Biochemist: How does a small helical protein grip a surface where exposed hydrophobic side chains sit among acidic and basic ones? It has to cover the greasy parts without burying an unpaired charge. That is the problem posed by this site on a copper resistance protein from Burkholderiaceae.

The target sequence is MNQLNYRWYRCLAPLAAFIATVAFTSSAFAHAMPQKEVPAPTTTVAAPQQVSITFDDPLEPAFSTLTLTNAKGQRVTKNKSQVAADNHKLMTLVLPALSPGRYTAHWAAVALDGHRTHGEYSFRVK

The starting minibinder, 64 residues long, is SDEAEERRRRIEEIERRMRRLRNKLRNGRFSSPEEARYQKAMIRRILEYLQRKLERLEREAAAA

Computed backbone of the complex, before any changes:
Amino acid sequence: MNQLNYRWYRCLAPLAAFIATVAFTSSAFAHAMPQKEVPAPTTTVAAPQQVSITFDDPLEPAFSTLTLTNAKGQRVTKNKSQVAADNHKLMTLVLPALSPGRYTAHWAAVALDGHRTHGEYSFRVK
Amino acid sequence: SDEAEERRRRIEEIERRMRRLRNKLRNGRFSSPEEARYQKAMIRRILEYLQRKLERLEREAAAA
């Protein structure tokens, strides 16, 4: 009875189990969500010159938007947001001079696979 | 020329993206029929936009 053949069989089983585990964990969902907002949500800051959001996935520039409204719900600018040409995870809206008060950022992100996400958050200008 | 080569690269990129998006429309998995309708509406808009962009680039290539 050759015990070396039995031992080789046992060593191969762990590799098969590892491959199966990796296959189950390889699912990536392109759900672009904010990683970092500047200004940060719920903070009070000096009047910023822009609002920016860094997302965890690259965005489709033509279909992704960021707007800002004041406490009366009025858009603060007609400027369009832009996705940075050298970093498709970064979306920025250039702002006019803001009066003190509460502002709400409204974002709509489209990932490169067409998946939509959206949300809003607020900050204050002192 | 460098311009013609860059245009070819842009065309190939757009075609790859359209193939991936069409595949997601046909074979994509979504959490519900409502979610599928919501997400597929955006995919169709992107495909229309890319198709127009591709046609512009192809006209420019033919005129060059």
């Amino acid at each position: 009875m050759n015990q070396l053949n039995y031992r080789w069989y046992r060593c191969l089983a762990p590799l098969a189990a590892f491959i199966a585990t990796v296959a189950f964990t390889s699912s990536a969902f392109a759900h672009a969500m904010p990683q970092k907002e500047v200004p940060a949500p719920t903070t009070t800051v000096a009047a910023p010159q822009q609002v920016s959001i860094t997302f965890d996935d690259p965005l489709e520039p033509a279909f992704s938007t960021l707007t800002l409204t004041n406490a009366k719900g009025q858009r603060v600018t007609k400027n369009k947001s832009q996705v940075a040409a050298d970093n498709h995870k970064l979306m920025t809206l250039v702002l006019p001079a803001l009066s003190p008060g509460r502002y709400t950022a409204h974002w709509a992100a489209v990932a490169l696979d067409g998946h939509r996400t959206h949300g809003e958050y607020s900050f204050r200008v002192k | 020329s460098d311009e013609a080569e860059e245009r070819r690269r842009r065309i190939e990129e757009i075609e790859r993206r359209m193939r991936r998006l069409r595949n997601k429309l046909r074979n994509g998995r979504f959490s519900s029929p409502e979610e599928a309708r919501y997400q597929k509406a955006m995919i169709r808009r992107i495909l229309e936009y890319l198709q127009r962009k591709l046609e512009r680039l192809e006209r420019e290539a033919a005129a060059a």

Structural biologist: The target's loops present Phe29, Glu60, Ala62, Phe63, Leu112 and Asp113, and its strands add Val110, Gly114, His115 and Arg116. The binder meets them with two helices. Every structure and effect on binding here is computed from a model's assessment of the interface, and none is measured. Each mutant is compared with the reference, the best design so far.

Biochemist: What does R45L do, in the binder's second helix?

Structural biologist: It ranks better and becomes the reference. Arg45 lies against the target's Phe63, but also close to the target's Arg116, another positive charge. Leucine keeps the contact with the ring and probably helps by removing that repulsion. The binder's Tyr38 stops packing against Arg116, a loss the design evidently tolerates.

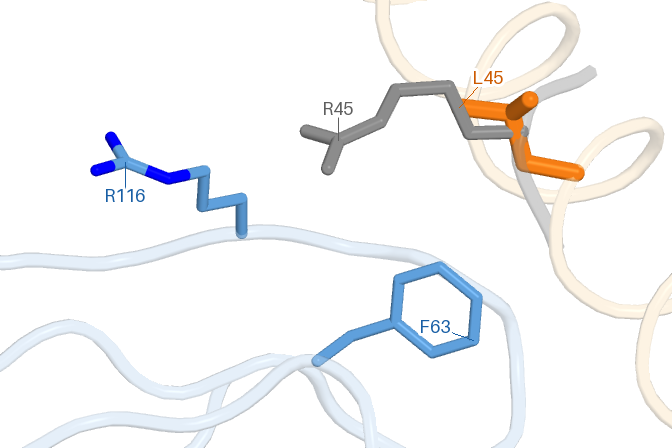
R45L beside the target's Phe63 and Arg116, with the old side chain gray, the new one orange and target residues blue. Only one of the repeated predictions is pictured each time, with dashes for its possible hydrogen bonds; the discussion ignores those that don't recur across predictions.

Biochemist: And Q39T, in the same helix?

Structural biologist: It scores level with the reference, so glutamine stays. In this reference, Gln39 hydrogen-bonds to the target's Asp113, including its backbone, and to His115, while resting against Gly114 and His115. The shorter threonine keeps the packing but loses the hydrogen bonds. The binder's Lys24 gains contact with Asp113, which may compensate.

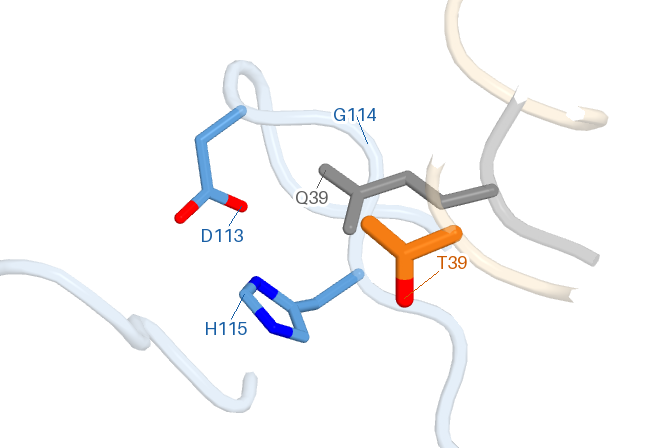
Q39T with the target's Asp113, Gly114 and His115.

Biochemist: What about S31H, in the loop between the binder's helices?

Structural biologist: Predicted affinity is essentially unchanged, and the replacement is not kept. Serine and histidine both lie against the target's Phe29, so the larger ring seems to add little.

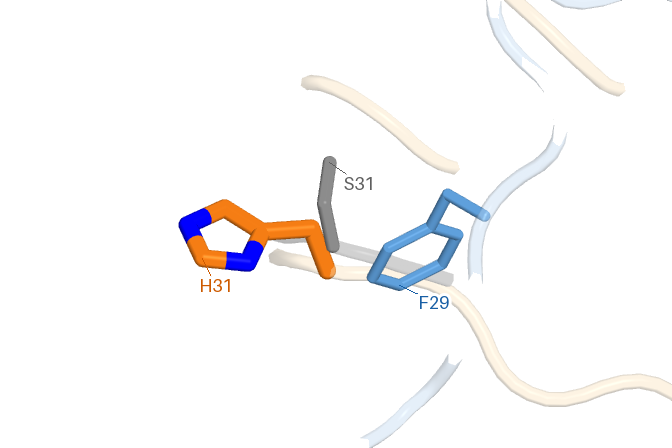
S31H next to the target's Phe29.

Biochemist: Back at binder position 39, how does Q39E fare?

Structural biologist: It is far less likely to bind, by the model, which cannot place it on the target with confidence. Glutamate has nearly the shape of glutamine, but cannot donate a hydrogen bond to a backbone carbonyl. It would also bring negative charge up to the target's Asp113. Either could explain the result.

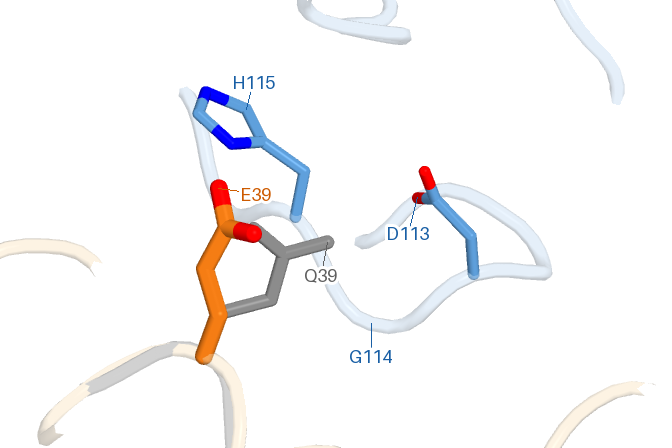
Q39E laid onto the earlier design's pose, with the target's Asp113, Gly114 and His115.

Biochemist: And the shorter acid, Q39D?

Structural biologist: That ranks worse, and Gln39 remains. Aspartate keeps a hydrogen bond and packing with the target's His115 and forms a salt bridge with Arg116, which the binder's Tyr38 and Met42 now also touch. But it gives up the contacts with Asp113 and Gly114. The salt bridge may soften the cost of an acid here without repaying it.

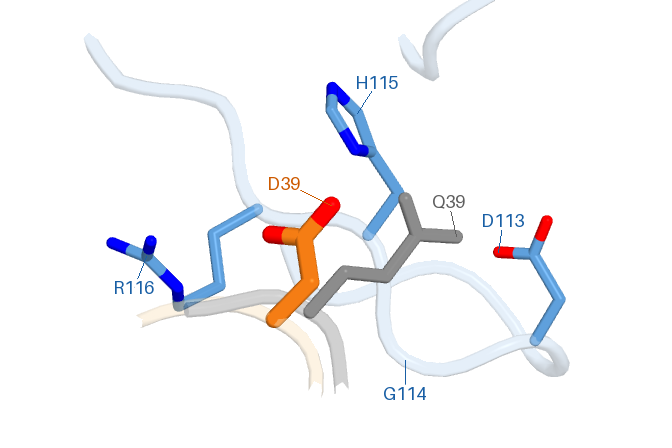
Q39D among the target's Asp113, Gly114, His115 and Arg116.

Biochemist: What happens with Q39N and I46K together, both in the second helix?

Structural biologist: The mutant scores far below the reference, with no reliable binding arrangement. Asparagine retains an amide but may be too short for the hydrogen bonds of Gln39. Ile46 packs against the target's Glu60 and Phe63, and lysine would put a charge into that close contact. With both replaced at once, neither can be singled out.

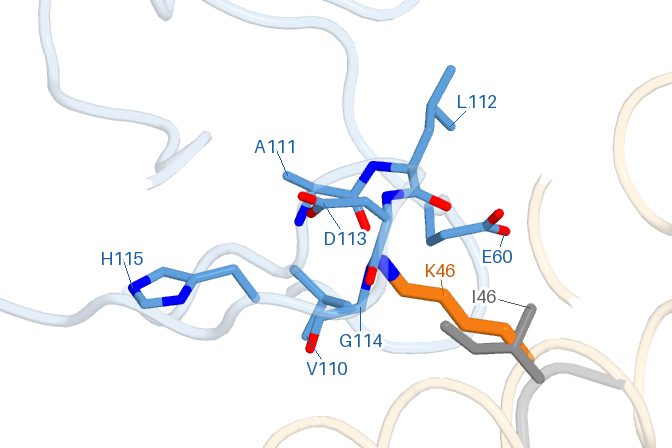
I46K laid onto the earlier design's pose, with the target's Glu60 and Val110 through His115.

Biochemist: Does D2A, at the start of the first helix, change anything?

Structural biologist: It ranks about the same, so Asp2 stays. Neither side chain makes lasting contact with the target.

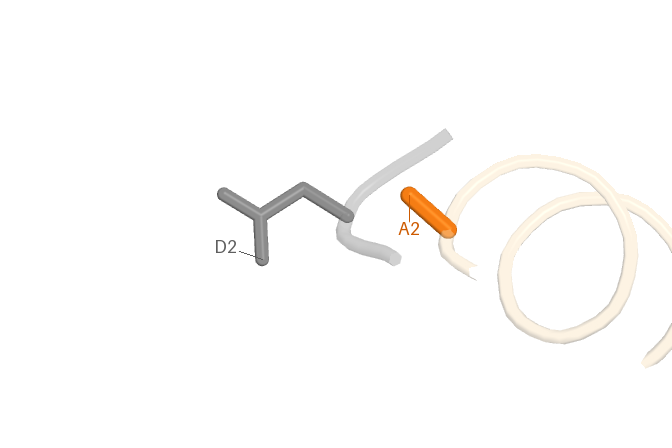
D2A, with no target residue close enough to be drawn.

Biochemist: How about M42I, one hydrophobic residue for another in the second helix?

Structural biologist: Predicted affinity decreases sharply, and the model no longer finds a convincing complex. Met42 fits against the target's Phe63, Val110 and Gly114. Methionine is long and flexible, whereas isoleucine is shorter and branches next to the backbone. I infer that this spot needs the right reach and shape as well as hydrophobicity.

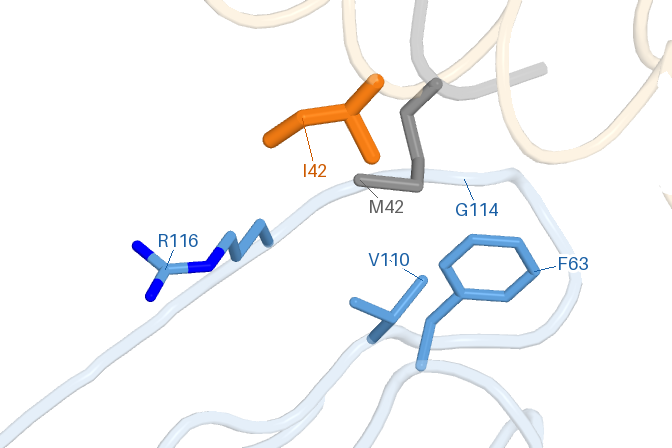
M42I with the target's Phe63, Val110, Gly114 and Arg116.

Biochemist: What of S31A in the loop, combined with L50K in the second helix?

Structural biologist: This mutant is more likely to bind, by the model, and both replacements enter the reference. Leu50 has no consistent target contact, but Lys50 forms a salt bridge with the target's Glu60, while the binder's Arg17 loses its own bridge to that residue. Ala31 only grazes the target's Phe29, where serine packed against it. The new charge pairing is a plausible cause, though neither replacement is tested alone.

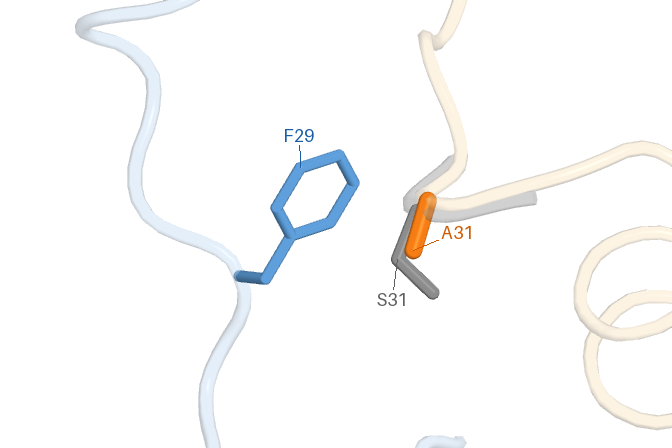
S31A near the target's Phe29, with the old binder laid onto the new pose.

Biochemist: And L21E in the first helix, with I46H in the second?

Structural biologist: Together they rank far worse, leaving no trustworthy model of the complex, and both are dropped. Leu21 lies against the target's Asp113, so glutamate would set one acid beside another. Histidine would put a polar ring where Ile46 meets the target's Glu60 and Phe63. Either or both could be responsible.

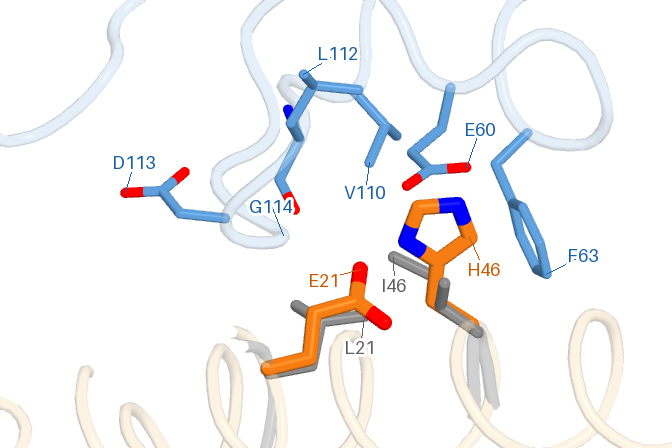
I46H and L21E laid onto the earlier design's pose, with the target's Glu60, Phe63, Val110, Leu112, Asp113 and Gly114.

Biochemist: What does R29P do in the binder's loop?

Structural biologist: Predicted affinity increases, and Pro29 joins the reference. Neither arginine nor proline holds a contact with the target, but the binder's Lys24 regains a salt bridge with the target's Asp113 that the starting design also has. Proline restricts the backbone and might steady the loop and the adjoining helix, although the contacts alone do not establish that.

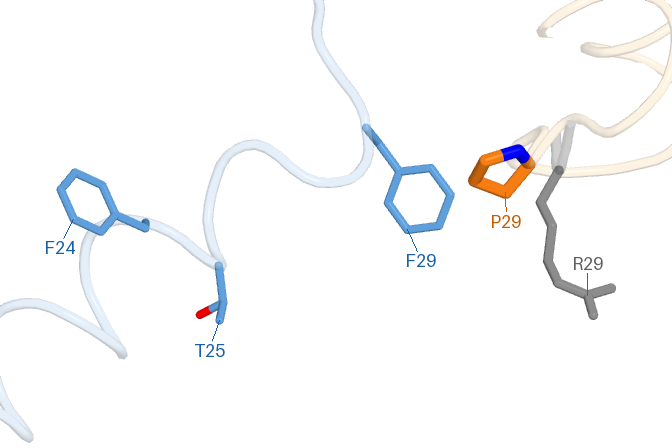
R29P in the binder, near the target's Phe24, Thr25 and Phe29.

Biochemist: And R56Q, late in the second helix?

Structural biologist: It scores on a par with the reference and is left out. The position has no persistent target contact with either residue, so its charge seems to matter little.

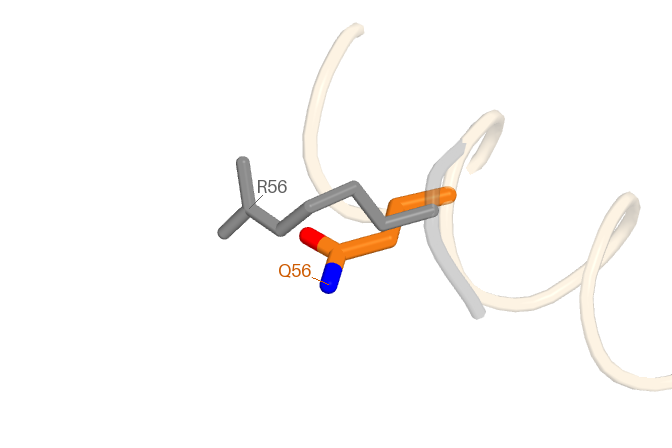
R56Q, with no target residue near enough to show.

Biochemist: What about R8A, in the first helix?

Structural biologist: The ranking holds steady, and Arg8 is retained. Alanine suits a helix, but like the arginine it does not engage the target.

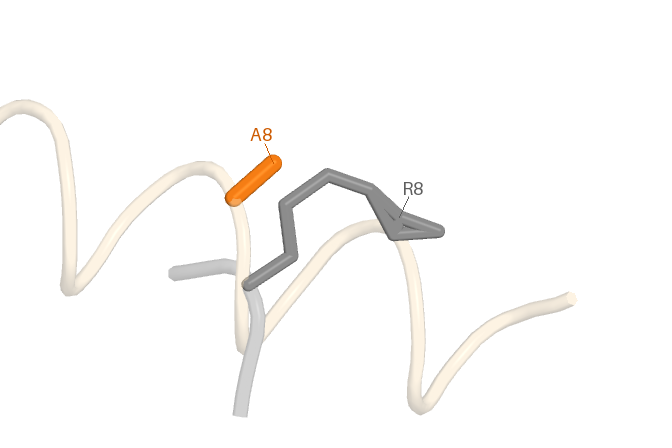
R8A, with no target residue within drawing range.

Biochemist: How does Y49H fare, in the second helix?

Structural biologist: It is about as likely to bind, by the model, so the reference keeps tyrosine. Both rings rest on the target's Ala62 and Phe63. That suggests a smaller ring is enough here and the tyrosine hydroxyl is dispensable.

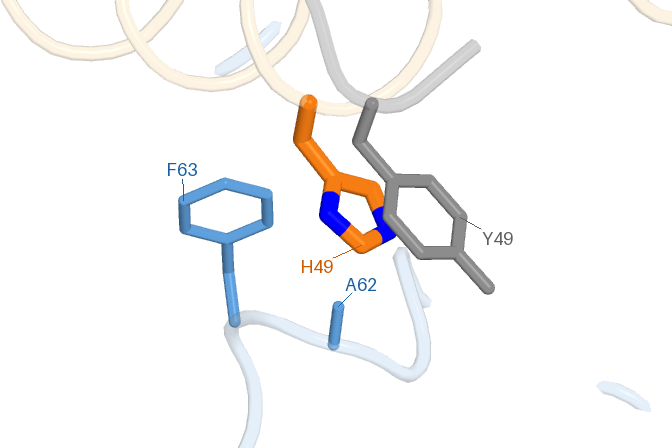
Y49H against the target's Ala62 and Phe63.

Biochemist: What does Q39E do in the current reference?

Structural biologist: It scores far below it and is rejected. Here Gln39 hydrogen-bonds to the backbone of the target's Asp113 and packs against Gly114 and His115. Glutamate does get placed this time, touching and hydrogen-bonding to His115, but the Asp113 and Gly114 contacts are gone. That fits the idea that an acid is unwelcome beside Asp113 and cannot stand in for the amide.

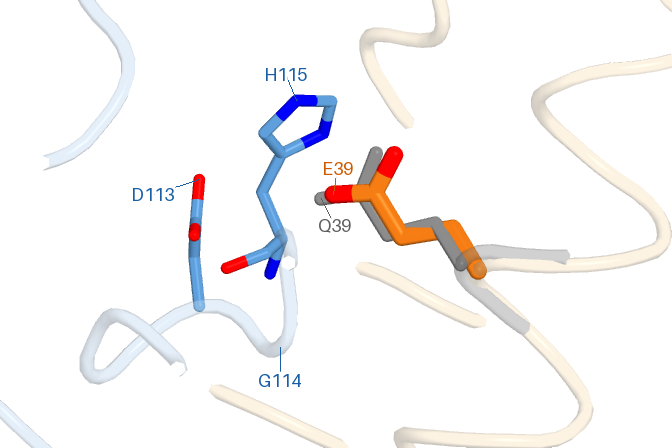
Q39E beside the target's Asp113, Gly114 and His115.

Biochemist: And Q39T in this background?

Structural biologist: Predicted affinity decreases, so Gln39 stays. Threonine touches only the target's Gly114, losing the backbone hydrogen bond to Asp113 and the packing against His115. In the earlier background it keeps that packing and scores level, which may explain the difference. A replacement that is neutral in one design can be costly in a close relative.

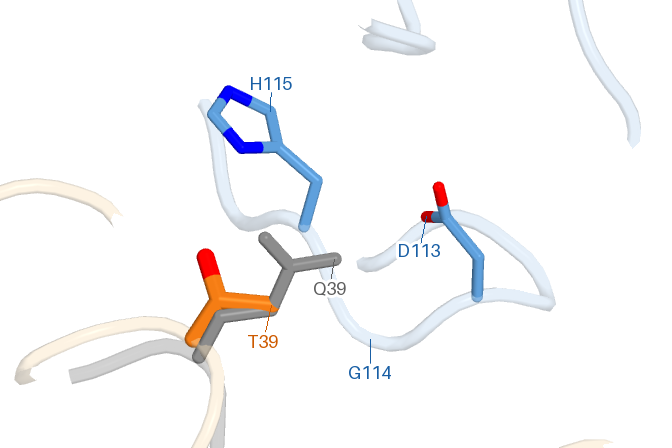
Q39T alongside the target's Asp113, Gly114 and His115.

Biochemist: Which design comes out best overall?

Structural biologist: The one carrying R29P, S31A, R45L and L50K. It ranks far better than the start, and its predicted interface is confident.

Its sequence is SDEAEERRRRIEEIERRMRRLRNKLRNGPFASPEEARYQKAMIRLILEYKQRKLERLEREAAAA

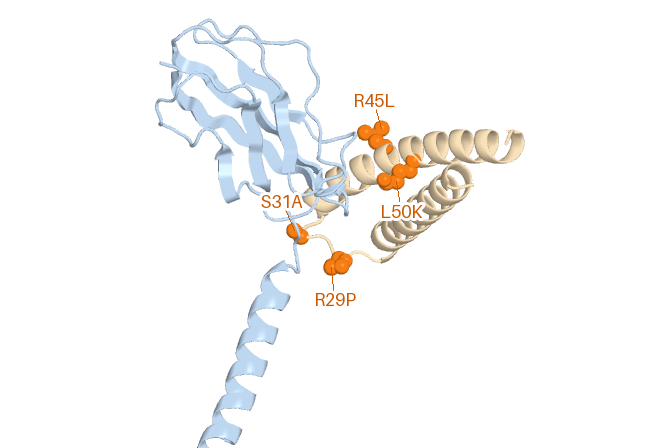
The whole final complex, with the target pale blue, the binder pale orange and side chains that differ from the start as orange spheres.

Biochemist: So what does this target want from a binder?

Structural biologist: The predictions favor a helix that covers the target's Phe63 with mostly nonpolar side chains. On the binder, that means flexible Met42, which also reaches the target's Val110 and Gly114, along with Leu45, Ile46 and a ring at 49, either tyrosine or histidine. They also favor glutamine at binder position 39, bonding to the backbone of the target's Asp113.

Around that core, the best design pairs its Lys50 with the target's Glu60 and its Lys24 with Asp113. Its Leu21 also rests on Asp113, and its Arg17 on the target's Leu112. In the binder's loop, proline is favored at 29, and Ala31 sits by the target's Phe29. Binder positions 2, 8 and 56 appear to matter little.

The predictions argue against an acid at binder position 39, isoleucine at 42, and a positive charge at 45 near the target's Arg116. Threonine at 39 is at best neutral. Lysine or histidine at 46, glutamate at 21 and asparagine at 39 are suspect too, though each is seen only alongside another replacement.